Interviewer: How can a small protein cover a helical surface that mixes greasy patches with lysines and arginines? The target is the DNA-directed RNA polymerase sigma-70 factor of Fulvitalea axinellae, or possibly one domain of it.

Target: MLTNLVSIEKLRAGDIQLFERIVNEYHSRIVYFSKEYLGDEEEAREVAQDTFVKLWEKRETLADDSRLDAYLFALAKHFSIMRLRKRKSRKTYEDYLRHQLNTSLNMEALTNPAAQLAFNETDQRIQDLIDSMPKQRRAVFLLSRKEGLKYAEISEKMGISVKTVEGHMGKALKLLRESLKDLVT

Starting minibinder: MDKELKELVNDAIESGDAESYMKARRKIAEILEESPSDYPEVAVLAYILNVYGGDAFLEISDRFEEEDDEDLEEFFEIDYMISEALKKPKKNR

Co-folded model of the target and the binder:
Amino acid sequence: MLTNLVSIEKLRAGDIQLFERIVNEYHSRIVYFSKEYLGDEEEAREVAQDTFVKLWEKRETLADDSRLDAYLFALAKHFSIMRLRKRKSRKTYEDYLRHQLNTSLNMEALTNPAAQLAFNETDQRIQDLIDSMPKQRRAVFLLSRKEGLKYAEISEKMGISVKTVEGHMGKALKLLRESLKDLVT
Amino acid sequence: MDKELKELVNDAIESGDAESYMKARRKIAEILEESPSDYPEVAVLAYILNVYGGDAFLEISDRFEEEDDEDLEEFFEIDYMISEALKKPKKNR
């Protein structure tokens, strides 16, 4: 409570002692958070350094109601993702993209039984619709949504034109929209 | 039930663009912060948004190498807030 409300105005004004207290409060937490993405403590410490440098450089743009924790961890995540993308092995970056497409919302439903039930019912409706698609359309849809491939990458992998990929995705999404209309209206 | 969230999700479904996707995600984060009792309906709408938002997410991800992008900064802030609101309760040991 006090960290977010009391500190923002002084931080914007360039209060170095406050900035040092913020670094001391968050440094270990940011290193730990970043290491979960990077798997390497040295890179995680570099991300933490970049995060605090960025906070200092952009301090004047922070709103009075900014959530400092959200800002700091957002920076740390962004810097971590940038490093994953630039690594020789793209697998870790691609796993992150695939996870974001498939499972970020499943974690939301896991701790609330009513939410879990509602999510599972919707998921079953969606799986049944996917299973009902013509074979080629289903393959296109799954490559896009489960594997995270861009339309051009799907085109190359399947040996069909990008326009054909777009057509399949358009029809797949239309089917889902029509079948799930009751949930958004 | 939050009628505004349903409208934002429907707008994202219709447009498919990153701006509409982000507006809906911002509303989800706001609701989860304020009202846990709305989780069942919000969870369903968030899932639907994720199904349609794949193209918008991939468009946003193309910009992940950019360091000074205000829209991208907002994306990661919203992502953090949603993740924190949805974490499983930790067991004390």

Designer: It has to match nonpolar patches with nonpolar side chains while giving charged groups partners or water. All structures and binding effects here are computed, with no experimental test.

Interviewer: Is binding preserved with P40->I, Y52->R and E66->S in the starting binder?

Designer: No, predicted binding falls sharply, and no reliable pose emerges. Originally P40 rests on target A114 and A115, Y52 lies against target L173, L176 and R177, and E66's backbone hydrogen-bonds to target H78. Arginine may suit that leucine-rich, positive pocket poorly, but the changes can't be separated.

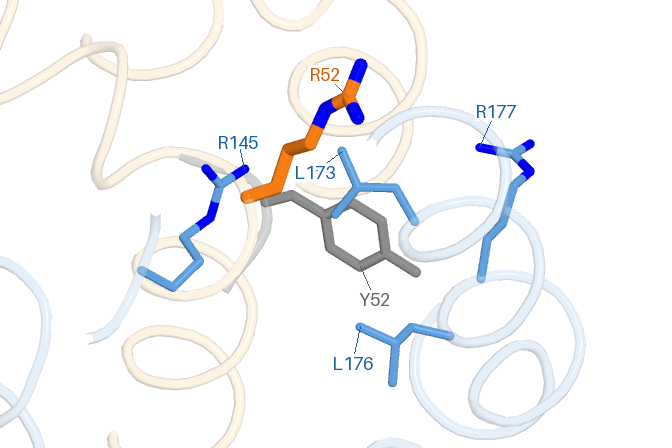
Y52->R laid onto the earlier pose near target L173, L176 and R177, with the old side chain gray, the new orange and target residues blue. Throughout, dashed lines are the polar contacts of just the one model drawn; the description keeps to bonds found in a majority of the models.

Interviewer: What is expected from D69->E?

Designer: Much weaker binding is predicted, with no dependable pose. The binder's D69 sits in a loop without a steady target partner, so contacts don't explain this.

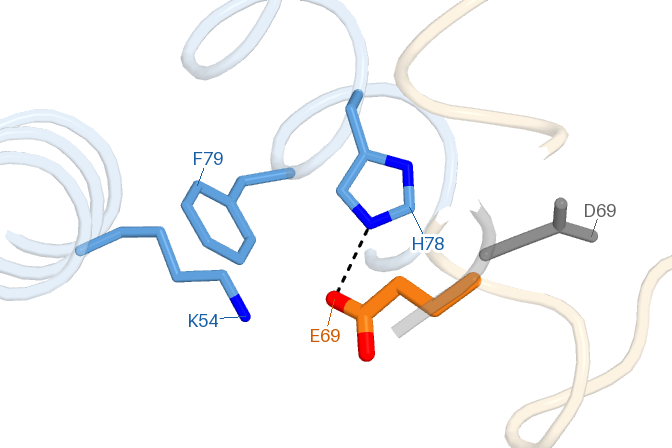
D69->E with target K54, H78 and F79.

Interviewer: Tell me whether N50->L, F64->W and D79->Y improve predicted affinity.

Designer: No, predicted affinity drops steeply, and placement becomes uncertain. Leucine can't replace N50's hydrogen bond to the target's L101 backbone, nor tyrosine D79's salt bridge to target K77. Tryptophan might also crowd target I81 and Y93, where F64 fits. Any could contribute.

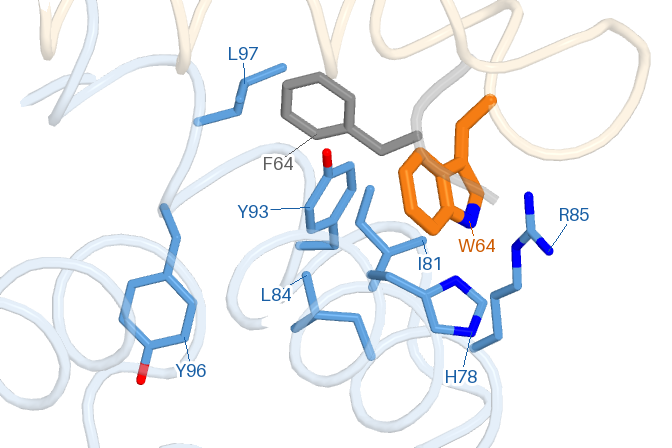
F64->W with target H78, I81, Y93 and Y96.

Interviewer: Does binding survive Y52->W?

Designer: Yes, it is essentially preserved in the prediction. Tryptophan keeps tyrosine's packing and reaches target L180, hydrogen-bonding to the backbone of target L173 instead of L176 and R177. Elsewhere, binder N50 loses its hydrogen bond while F64 gains target Y96. The pocket seems to accept a larger ring without rewarding it, so the start remains the best design so far.

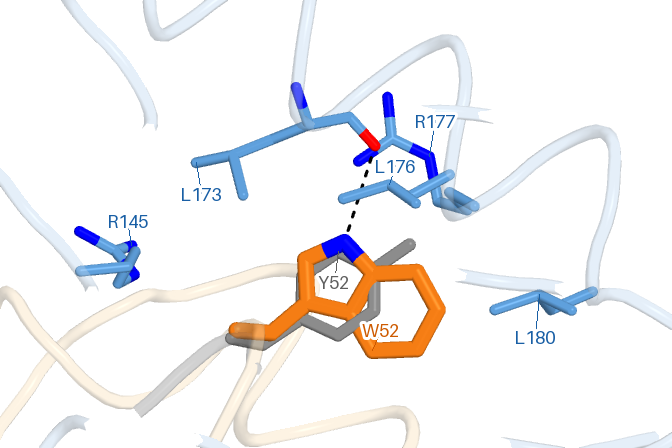
Y52->W with target L173, L176, R177 and L180.

Interviewer: What outcome is expected for F57->H?

Designer: Greatly diminished binding is expected, without a trustworthy pose. F57, on binder helix 3, lies against target L97, Q100 and L101. Those leucines presumably need a greasier ring than histidine's.

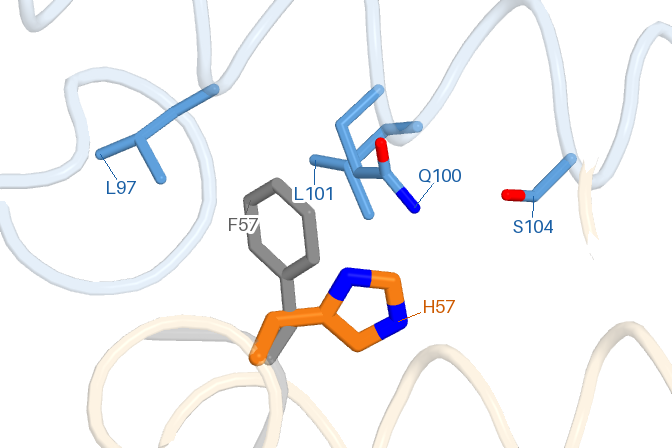
F57->H with target L97, Q100 and L101.

Interviewer: Do Y47->G, Y52->V and E67->D raise computed affinity?

Designer: No, computed affinity plunges, and the pose is unresolved. Glycine removes the ring that covers target F119, T122 and I126 and hydrogen-bonds to D123. Valine shortens the reach of position 52, and aspartate trims a side chain touching target M82. Lost packing is plausible, though no single change is isolated.

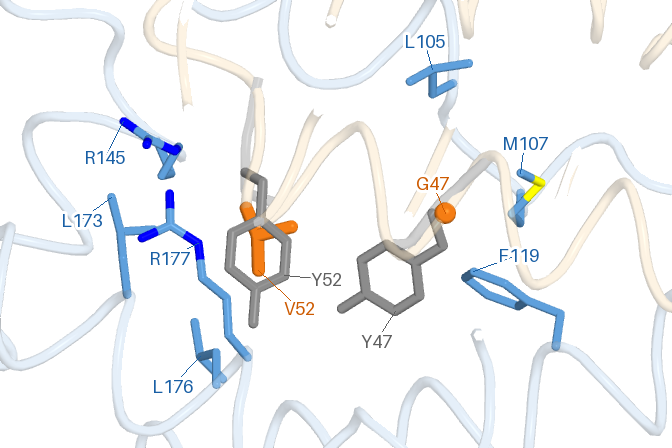
Y52->V and Y47->G with target F119, L173, L176 and R177.

Interviewer: Is binding retained with E66->L?

Designer: No, the model predicts a large reduction and no convincing pose. This loop residue bonds to target H78 through its backbone, which leucine also has. Perhaps glutamate favors the necessary loop shape, but contacts alone can't say.

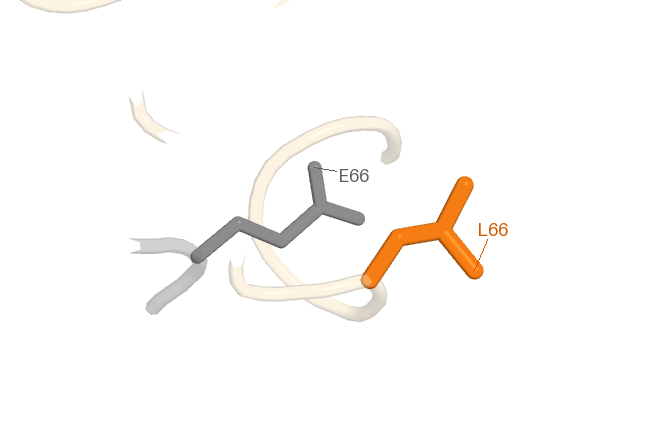
E66->L laid onto the earlier pose, with no target residue close enough to draw.

Interviewer: What should we expect of A43->I, F76->H and L86->F?

Designer: Probably diminished binding, according to the prediction. I43 and F86 add packing around target L110, but H76 keeps only target K77, whereas phenylalanine also covered A74 and H78. Binder E33 also loses its salt bridge to target R67. The losses may outweigh the gains, without identifying a culprit.

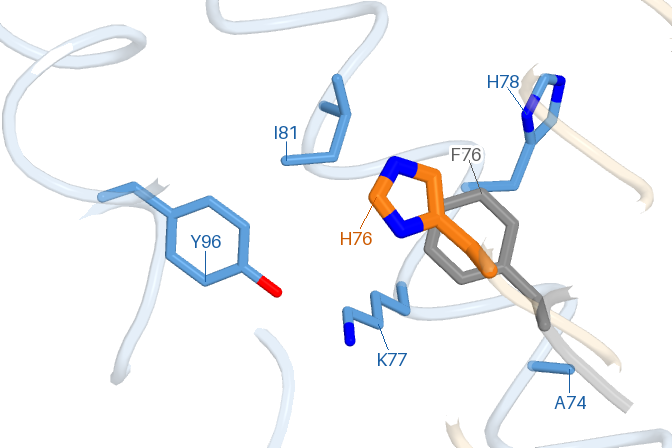
F76->H with target A74, K77 and H78.

Interviewer: Would Y52->M, S83->Q and K90->S improve modelled affinity?

Designer: Yes, predicted affinity improves, making this the best design so far, and all three carry forward. Methionine packs against target L173, L176 and R177 without tyrosine's hydrogen bonds, suggesting that nonpolar coverage suffices there. Q83 now grazes target N106, position 90 still has no steady partner, and binder F64 gains target Y96. The credit belongs to the combination.

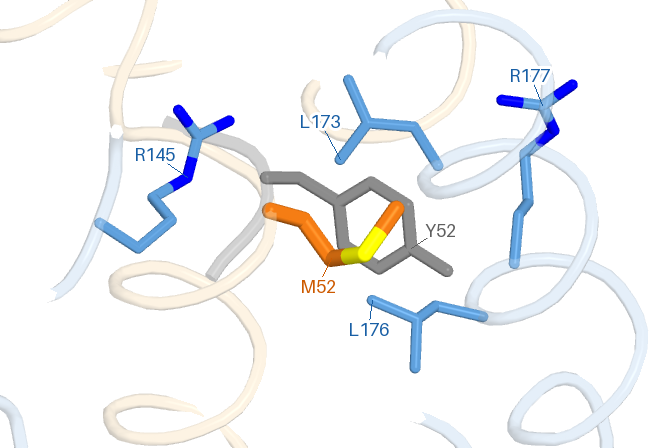
Y52->M with target L173, L176 and R177.

Interviewer: On that new design, is binding preserved with L86->Y?

Designer: No, it's predicted to weaken. Leucine, on binder helix 4, touches target A109. Tyrosine moves to target L110 and gains backbone hydrogen bonding with T111. These added contacts don't account for the decline.

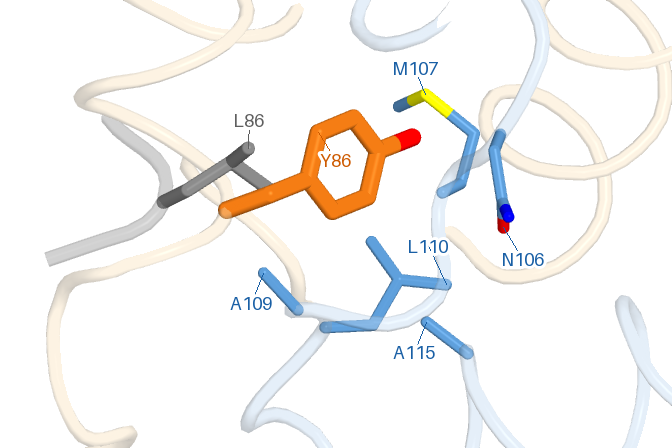
L86->Y with target A109 and L110.

Interviewer: What is the likely result of F76->L?

Designer: Weaker binding is predicted. Leucine still meets target A74, K77 and H78, but binder F64 loses target Y96, and Y80 loses its hydrogen bond to the target's D69. Considering histidine too, I infer that a broad nonpolar ring best supports this region.

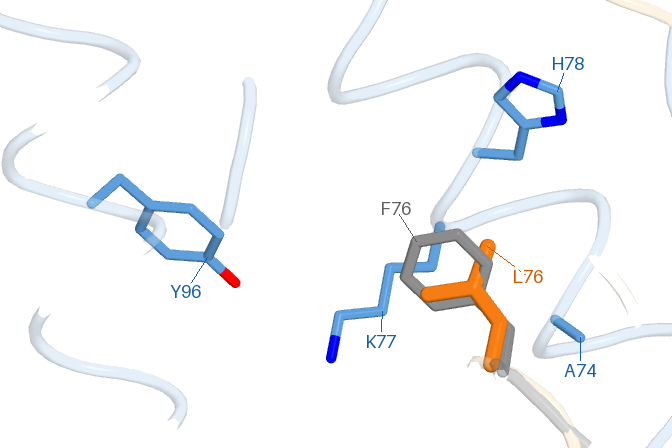
F76->L with target A74, K77, H78 and Y96.

Interviewer: Tell me whether N10->S helps predicted affinity.

Designer: No, modelled affinity drops. N10, on binder helix 1, rests against target V184, which the shorter serine only brushes. Binder F64 also loses contact with target H78, I81 and Y96, so the effect may extend beyond local packing.

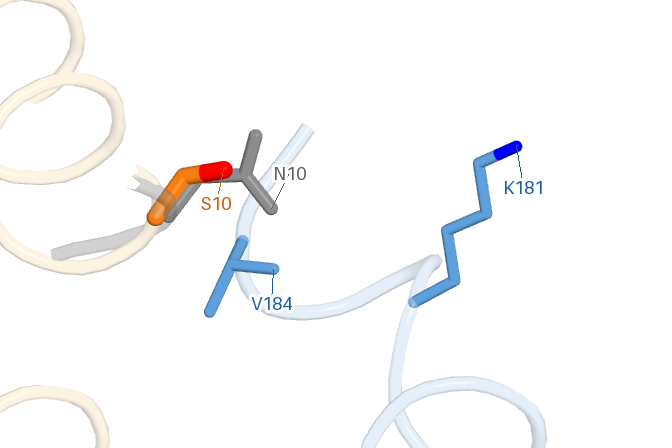
N10->S with target K181 and V184.

Interviewer: Does N10->D preserve binding?

Designer: No, predicted binding is reduced. Aspartate keeps target V184 and adds a salt bridge to target R177. Taking a charge out of water may cost more than that bridge returns. Both results suggest a neutral side chain of asparagine's reach fits here.

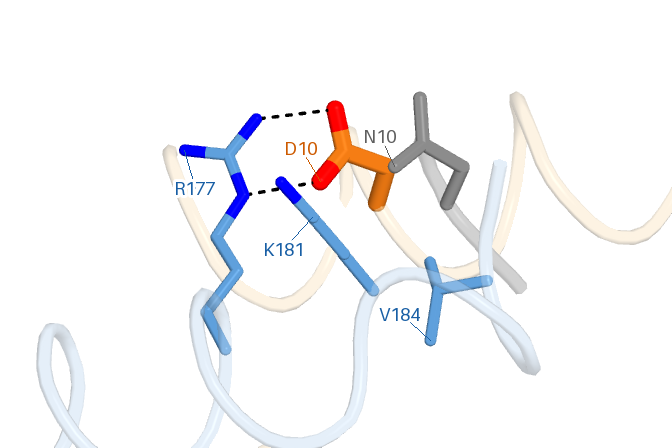
N10->D with target R177, K181 and V184.

Interviewer: What is expected of A18->L?

Designer: Improved binding is expected, so leucine is kept in the best design so far. Neither residue steadily contacts the target from this spot on helix 2. Elsewhere, binder D68 gains a salt bridge to target K58, while M81 leaves target R67. The benefit is presumably indirect, perhaps through the binder's own packing.

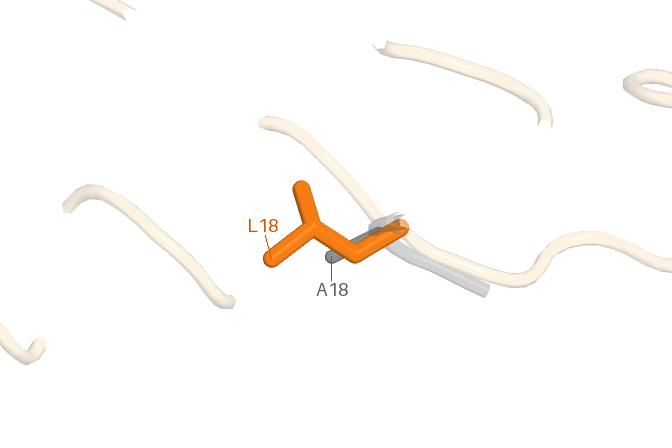
A18->L, with no target residue close enough to draw.

Interviewer: Do A43->V, E59->Q and D69->E improve on that?

Designer: No, predicted affinity falls a long way. Valine packs against target M107, L110 and A115, which alanine only skimmed. Position 59 stays unpartnered, and E69 reaches target H78. However, binder N10 leaves target V184, and N50 loses its bond to target L101. D69->E is suspect, given its earlier result alone.

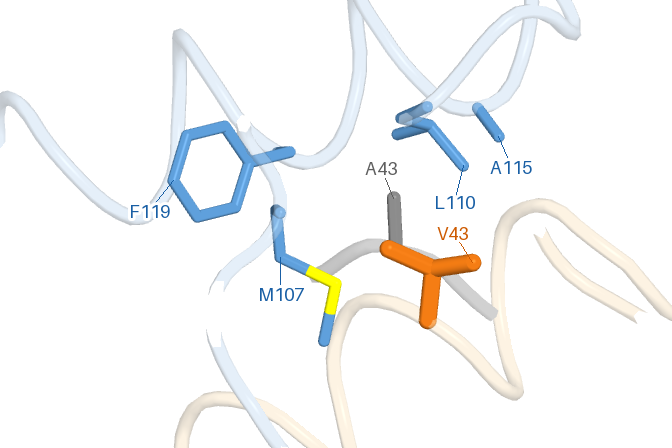
A43->V with target M107, L110, A115 and F119.

Interviewer: Is binding maintained with L58->K, E77->Q and D79->Y?

Designer: No, it's greatly reduced in the model, and the binder shifts. K58 largely gives up leucine's packing on target G148 and K150, possibly through charge repulsion. Q77 leaves target Y71 and A74, and Y79 forfeits the salt bridge to target K77. Binder E73 takes over that bridge, apparently without compensating for the combined losses.

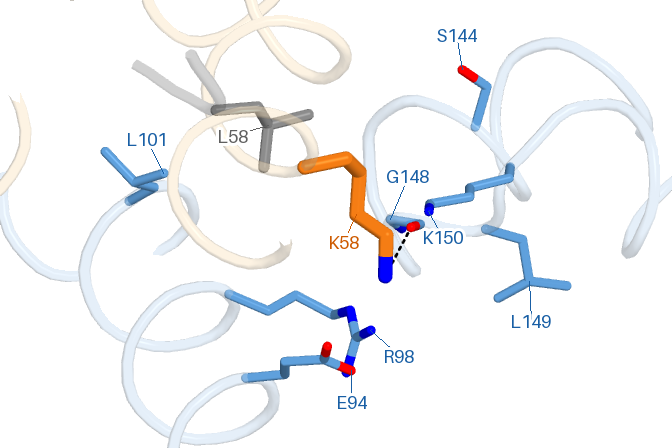
L58->K with target G148, L149 and K150.

Interviewer: What is the outlook for G54->Y, E66->F and E73->W?

Designer: Far weaker binding is predicted. Y54 presses against target R145, which glycine hardly reached, and W73 trades target Y71 for L75 and H78. F66 loses the backbone bond to target H78, as does binder F64. The added bulk may disturb the fit, though every replacement of E66 here accompanies a large predicted loss.

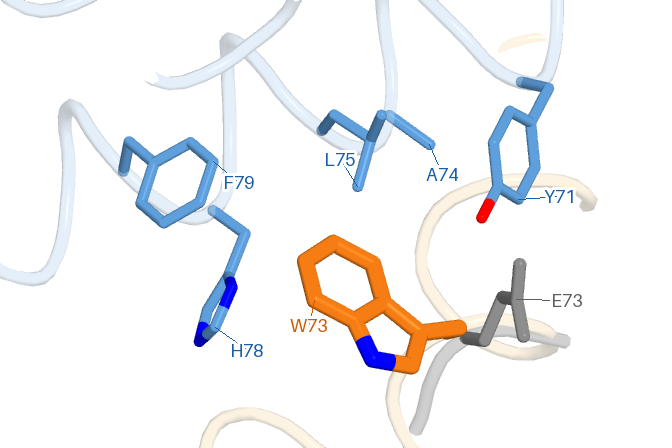
E73->W with target Y71, L75 and H78.

Interviewer: Which design is best overall?

Designer: The one carrying A18->L, Y52->M, S83->Q and K90->S. It has a confidently modelled interface and is predicted to bind far better than the start.

Final sequence: MDKELKELVNDAIESGDLESYMKARRKIAEILEESPSDYPEVAVLAYILNVMGGDAFLEISDRFEEEDDEDLEEFFEIDYMIQEALKKPSKNR

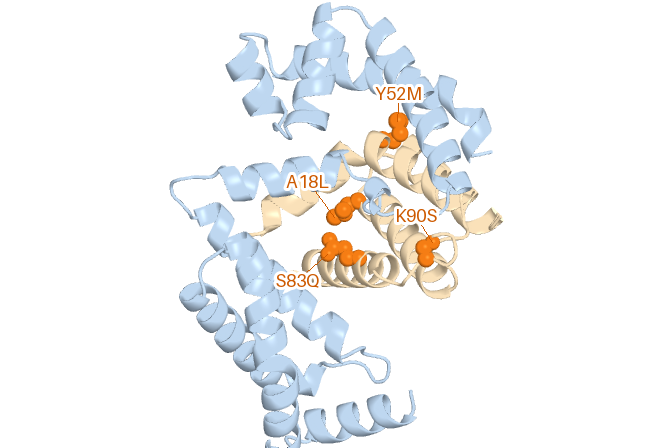
The final complex, with the target pale blue, the binder pale orange and side chains differing from the start as orange spheres.

Interviewer: What does this target want from a binder?

Designer: The predictions favor nonpolar coverage from helices 3 and 4. Binder F57 meets target L97 and L101, and F76 meets target A74, K77 and H78, with single changes supporting phenylalanine at both. Position 52 accepts methionine or a large aromatic against target L173 and L176. Y47, L58 and F64 add packing, though they are changed only in combinations.

Around that, the modelled interface pairs binder acids with target bases: D55 with R145, D62 with K150, D68 with K54 and K58, and D79 with K77. The predictions also favor neutral N10, leucine at 18 and 86, and the original loop residues E66 and D69. They argue against making the nonpolar anchors smaller or more polar, and against adding bulk or charge merely to gain a contact.